Side-chain replacements in a minibinder against ribosomal protein uS9

An exposed beta sheet poses a mixed chemical problem: its hydrophobic side chains lie among charged and polar ones, and a binder has to cover the former while leaving the latter with partners or water. Here the sheet and its neighboring loops belong to small ribosomal subunit protein uS9 from TACK group archaea, and the binder is an 86-residue helical miniprotein. All structures are computed rather than measured, and each effect on binding reflects how a prediction rates the interface.

Target sequence: MVDVIVSGKRKTAVARAIIREGVGRVVYNGYPIEAYPNEQAKQRIMEPLNIIPEKLRNQVDIFINARGGGFMGQADAARMAIGLGLVKYTGSDEIKRILTEYDRTILSGDPRRKEPKKFGGPGARRRFQKSYR

Starting binder sequence: SELARLLDMLQEVMYELSSEKKLQELIDYIRSVKDLKILKIFLDAVHNTTEYVSINTDISEENKKKARDILKKLDKVVRERIAELQ

Folding the sequences together gives this model.
């Protein structure tokens, strides 16, 4: 089984997550997550893990290292890294749907910058699809 | 808390492997901790970080070697401090 490494970001915080075959360990910045003392951050980090099937959670080990920003920014970056890592590790559209239905920002994070909104137009973006006549 | 501070300092050392100053500050702080439970939890964190470094394929071999050397030193310092307090 191939380990995956992914990154997540929130403001100036960055997290890397490594997901590999395992037995359900989740380690955040050296802590086993169950022992992490900041409950608000712990609960934020655990969100994707609490909604995926327990069988999947018990078959992987996840190691996350986060830095930068504040402690909740780091937790948000870690949450994103975990979600992206689970989708990549499983290759599963079902896992992707579970995470997206719970909270789209897990997988998309906050952007980058509105990029360039492109063209503009209001609303969803498809290029002028809404304005076709 | 002392544990949160230890873990923050560990992260700073791991993200700046060449900083002898940050490493020494962490070593000195470890040697000032008197709570055995905190030191034992921190020792586990050093071991977990060592595992993270070993499996992280995005870290260059040069930086893996530097990180492992630092983590071995921290392991020794924490274990010595635990022994002083027992």
């Amino acid at each position: 089984m191939v380990d995956v490494i992914v990154s997540g970001k929130r403001k100036t915080a960055v997290a890397r997550a490594i997901i590999r075959e395992g037995v359900g360990r989740v380690v955040y910045n050296g802590y086993p997550i169950e022992a992490y003392p900041n409950e608000q951050a712990k609960q934020r980090i655990m969100e994707p893990l609490n909604i995926i099937p327990e069988k999947l959670r018990n078959q992987v080990d996840i190691f996350i290292n986060a830095r930068g920003g504040g402690f909740m920014g780091q937790a948000d970056a870690a949450r994103m890294a975990i979600g992206l890592g689970l989708v990549k590790y499983t290759g599963s559209d079902e896992i992707k749907r579970i995470l997206t239905e719970y909270d789209r920002t897990i997988l998309s994070g906050d952007p980058r910058r509105k990029e360039p909104k492109k063209f503009g137009g209001p609303g969803a973006r498809r290029r002028f699809q809404k304005s076709y006549r | 808390s002392e544990l949160a501070r230890l873990l923050d300092m560990l992260q700073e050392v791991m993200y700046e492997l060449s900083s002898e100053k940050k490493l020494q500050e962490l070593i000195d702080y470890i040697r000032s901790v008197k709570d055995l439970k905190i030191l034992k939890i921190f020792l586990d964190a050093v071991h977990n970080t060592t595992e993270y470094v070993s499996i992280n394929t995005d870290i260059s071999e040069e930086n893996k070697k530097k990180a492992r050397d630092i983590l071995k030193k921290l392991d020794k310092v924490v274990r010595e401090r635990i022994a002083e307090l027992q």

The first variant changes I to Y at position 55, in binder helix 3, where isoleucine rests against target I18, R20 and F63. It is predicted to bind far worse than the start. No reliable pose emerges, possibly because a phenol ring is too bulky for this spot on the sheet.

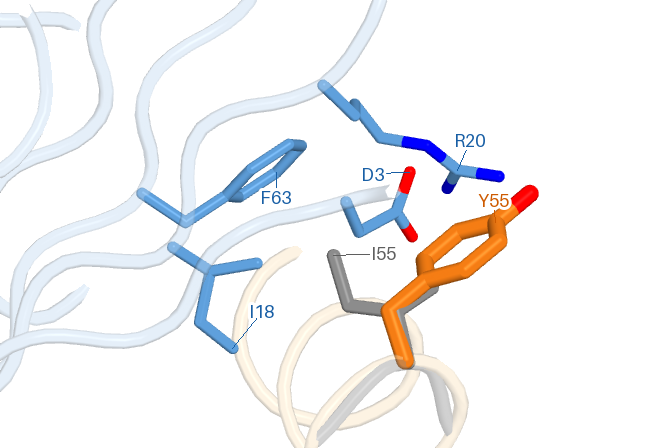
I to Y at position 55, overlaid on the earlier pose, with the old side chain gray, the new one orange and target I18, R20 and F63 blue. The close-ups each come from a single predicted structure, whose polar contacts are dashed; some don't hold up in repeat predictions, and the text doesn't count them.

In binder helix 1, Q to Y at position 11 replaces a glutamine lying against target N29. The variant ranks far below the start and cannot be placed with confidence. A rigid ring may not fit where the flexible amide does.

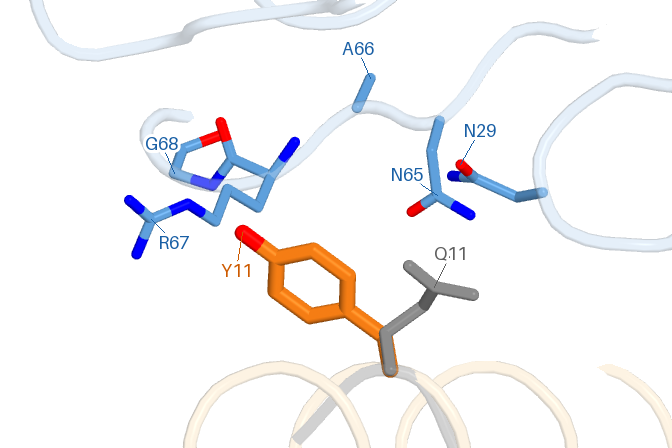
Q to Y at position 11, overlaid on the earlier pose, near target N29, N65 and R67.

D to E at position 58 lengthens a binder loop residue that touches target I5 and forms a salt bridge with R16. The predicted effect is strongly positive, and the replacement is carried forward. Glutamate keeps the same partners while the pose shifts, so the extra methylene may let the binder settle better without giving up the charge pair.

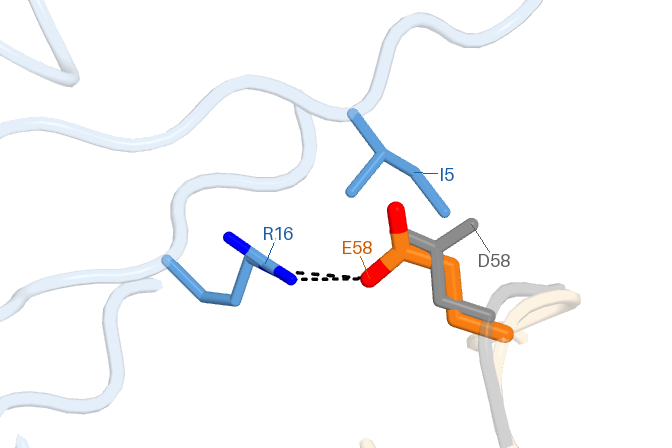
D to E at position 58, with target I5 and R16.

In the same loop, N to F at position 56 replaces an asparagine touching target I18. This is computed to be highly unfavorable relative to the best design so far. The pose becomes uncertain, leaving no contacts to explain the loss.

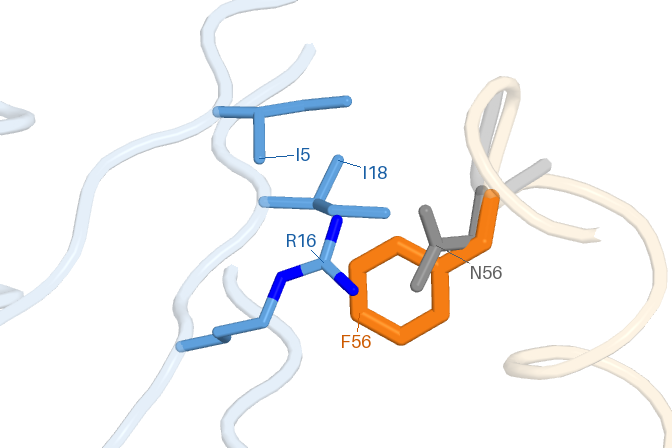
N to F at position 56, with target I5, R16 and I18.

Binder Y52, in helix 3, lies across target I18, F63 and N65. With Y to K at position 52, the design is predicted to bind far worse and has no dependable pose. Lysine probably covers this largely hydrophobic patch poorly, and its charge would be costly to bury.

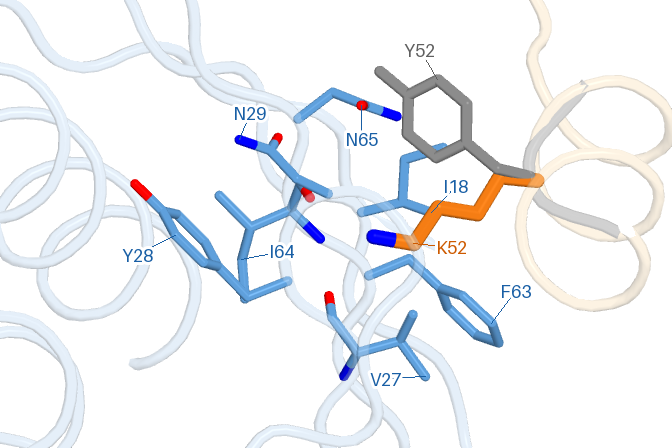
Y to K at position 52, overlaid on the earlier pose, near target I18, F63 and N65.

Y to F at position 52 removes only the hydroxyl from the ring that meets target I18, F63 and N65. The variant ranks far lower, and its placement is uncertain. The hydroxyl seems to matter, although the contacts at this stage do not show why.

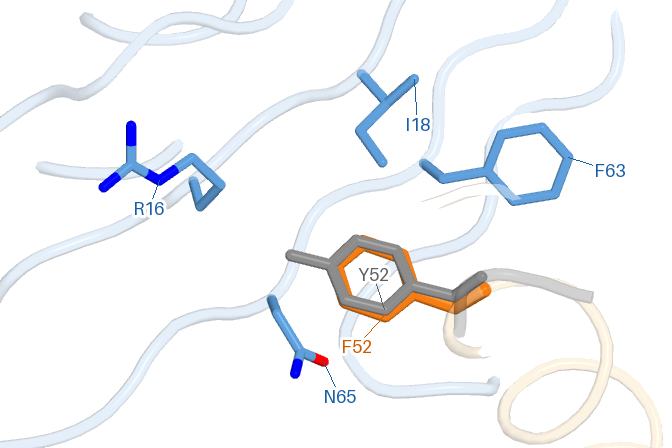
Y to F at position 52, with target I18, F63 and N65.

Y to W at position 52 offers that same target patch a larger ring system. The result is inferior by the score. Tryptophan still reaches target I18, F63 and N65, but binder Q11 loses a hydrogen bond to the backbone of target A66. An aromatic ring with a polar group may be a partial substitute for tyrosine, with its bulk disturbing contacts nearby.

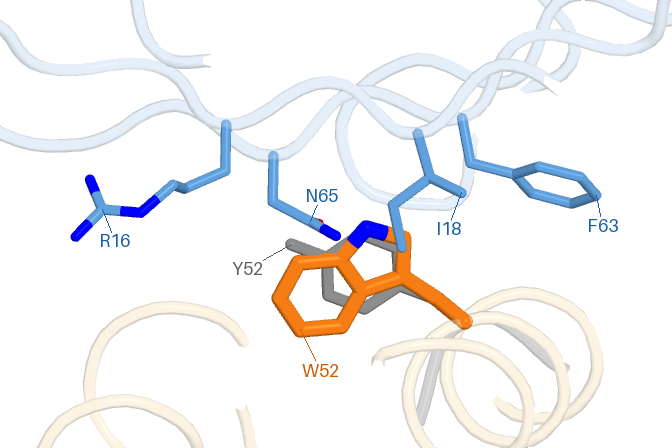
Y to W at position 52, with target I18, F63 and N65.

E to Y at position 58 exchanges the glutamate that touches target I5 and pairs with R16 for a neutral ring. The predicted effect is strongly negative, with no trustworthy pose. Loss of the charge is a likely cause, though added bulk could contribute.

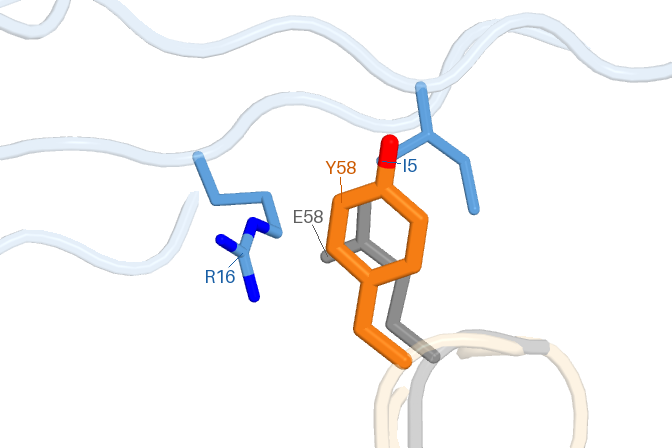
E to Y at position 58, with target I5 and R16.

A to G at position 45 removes a methyl group in binder helix 3 that sits against target G30. The variant is predicted to bind better and becomes the best design so far, carrying G45 and E58. Glycine only grazes target G30, but elsewhere the binder engages the target's C-terminal tail: binder Y52 meets target R133, binder N56 hydrogen bonds to that residue's backbone, and binder N63 touches target S131. Removing the methyl may allow a small adjustment that brings these groups together.

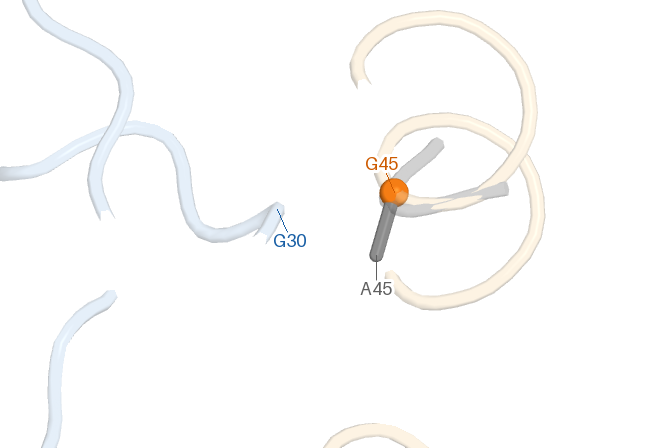
A to G at position 45, with target G30.

On this background, Y to F at position 52 alters a tyrosine that touches target Y132 and R133 as well as I18, F63 and N65, and hydrogen bonds to the R133 backbone. The variant ranks far lower. Phenylalanine keeps the sheet contacts but loses the tail. The pose shifts, binder N56 loses its bond to target R133, and binder E51 approaches the like charge of target D61. The hydroxyl plausibly helps hold the tail in place.

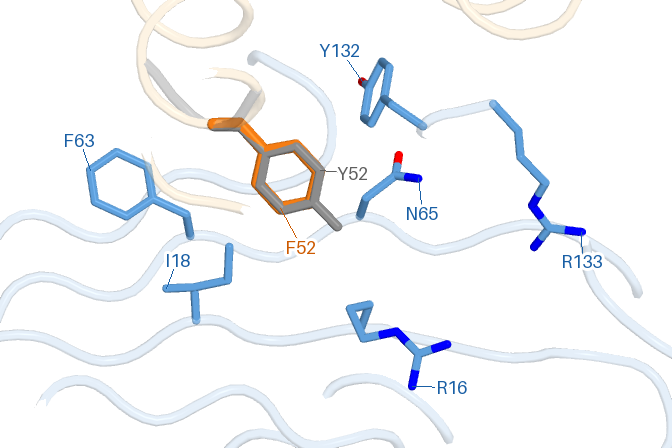
Y to F at position 52, with target I18, F63, Y132 and R133.

E to Q at position 58 neutralizes a side chain that now lies against target I5 and forms salt bridges with R16 and R133. This is computed to be highly unfavorable. Glutamine keeps target I5 and hydrogen bonds to R16, but both it and binder Y52 lose target R133. Since the size barely changes, charge appears to be what matters, consistent with the tyrosine result at this position.

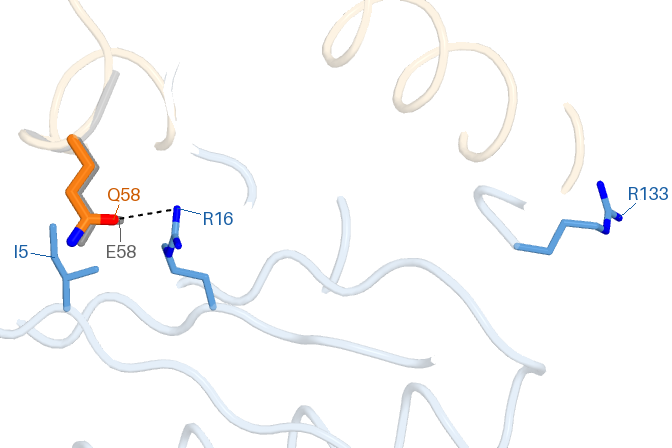
E to Q at position 58, with target I5, R16 and R133.

In binder helix 1, L to F at position 7 replaces a leucine resting on target Y31. The variant is far superior by the score, and F7 joins G45 and E58 in the best design so far. The ring covers target G30 as well as Y31, and binder I41 reaches target A35. A flat face probably suits the exposed backbone at a glycine, enough to outweigh binder Q11 losing a hydrogen bond to target N65 and binder E51 moving near target D61.

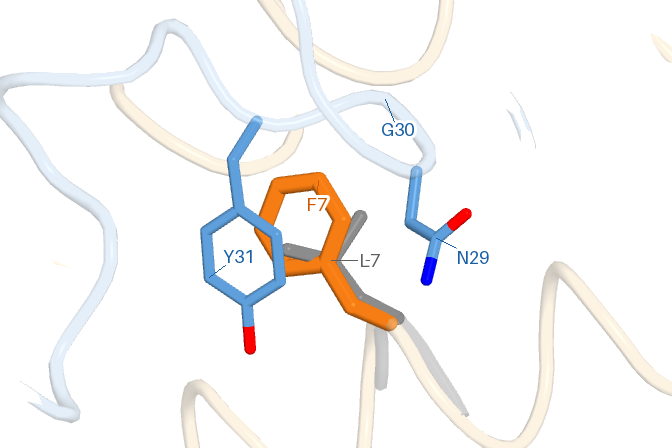
L to F at position 7, with target N29, G30 and Y31.

N to F at position 56 returns, now with the asparagine touching target I18 and hydrogen bonding to the R133 backbone. The design is predicted to bind worse. Phenylalanine spreads over target I5, R16 and I18, but the hydrogen bond is gone. Binder M14 and Y15 also lose target Y132, and binder N48 no longer packs against target G30. The added sheet coverage apparently does not repay these losses.

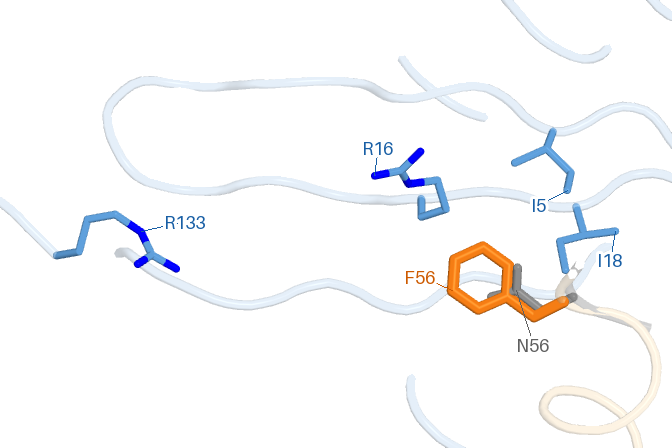
N to F at position 56, with target I5, R16, I18 and R133.

N to L at position 48, in binder helix 3, replaces an amide that touches target V27 and G30 and hydrogen bonds to R25 and the G30 backbone. The predicted effect is about neutral, and N48 stays. Leucine contacts target V27 and P32, while binder I41 and I59 lose target A35 and Y132, respectively. Hydrophobic burial may roughly offset what is given up.

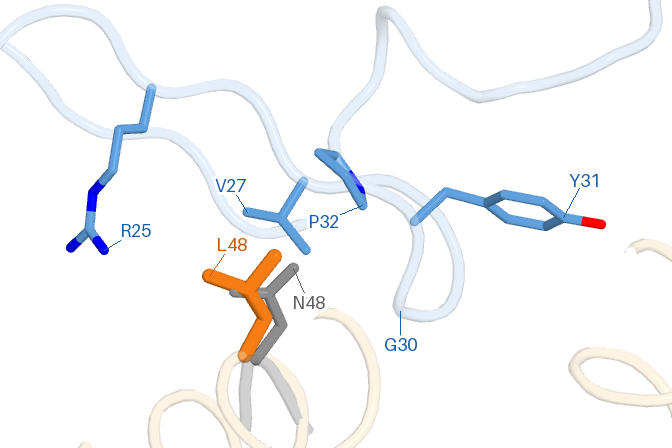
N to L at position 48, with target R25, V27, G30 and P32.

E to S at position 51 shortens a helix 3 residue that leans on target F63, pairs with R25 and sits near D61. The variant ranks about the same and is not kept. Serine retains only the contact with target F63, so losing the salt bridge and relieving the repulsion may cancel.

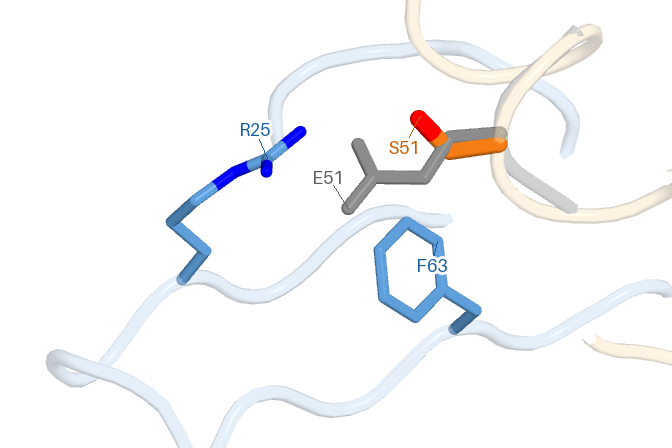
E to S at position 51, with target R25 and F63.

F to W at position 7 enlarges the ring lying over target G30 and Y31. The design is predicted to bind far worse. Tryptophan adds contact with target N29 and a hydrogen bond to its backbone, and binder E51 moves clear of target D61. However, binder I41 loses target A35, and binder Y52 loses its bond to the backbone of target R133. The indole may gain locally by nudging the rest of the binder out of position.

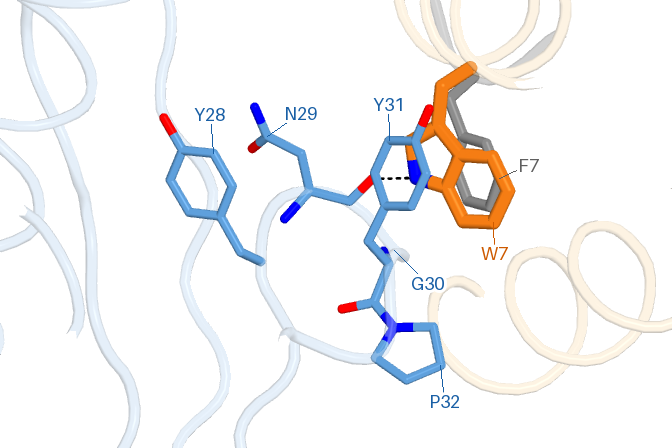
F to W at position 7, with target N29, G30 and Y31.

The best design overall combines L to F at position 7, A to G at position 45 and D to E at position 58. It is predicted to bind far better than the start, with a confidently modelled interface.

Final binder sequence: SELARLFDMLQEVMYELSSEKKLQELIDYIRSVKDLKILKIFLDGVHNTTEYVSINTEISEENKKKARDILKKLDKVVRERIAELQ

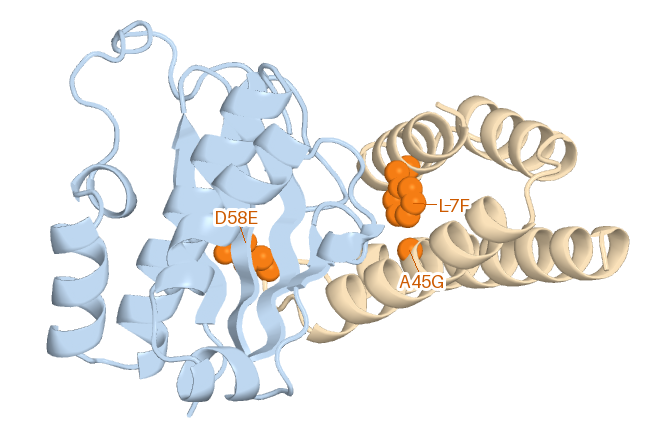
The final complex, with the target pale blue, the binder pale orange and side chains that differ from the start as orange spheres.

The predictions favor a binder that covers the target's I18 and F63 patch while engaging both its G30 and Y31 loop and its C-terminal tail. On the binder, that means tyrosine at 52, with a ring for the sheet and a hydroxyl for the tail, beside isoleucine at 55 and a hydrogen-bonding asparagine at 56. Position 58 needs a negative charge facing target R16, preferably glutamate. Against the target loop, phenylalanine is favored at binder position 7 and glycine at 45, while positions 48 and 51 tolerate leucine and serine, respectively. The predictions argue against neutralizing 58, dropping the hydroxyl at 52, placing tryptophan at 7 or 52, or introducing bulky rings at 11, 55 or 56.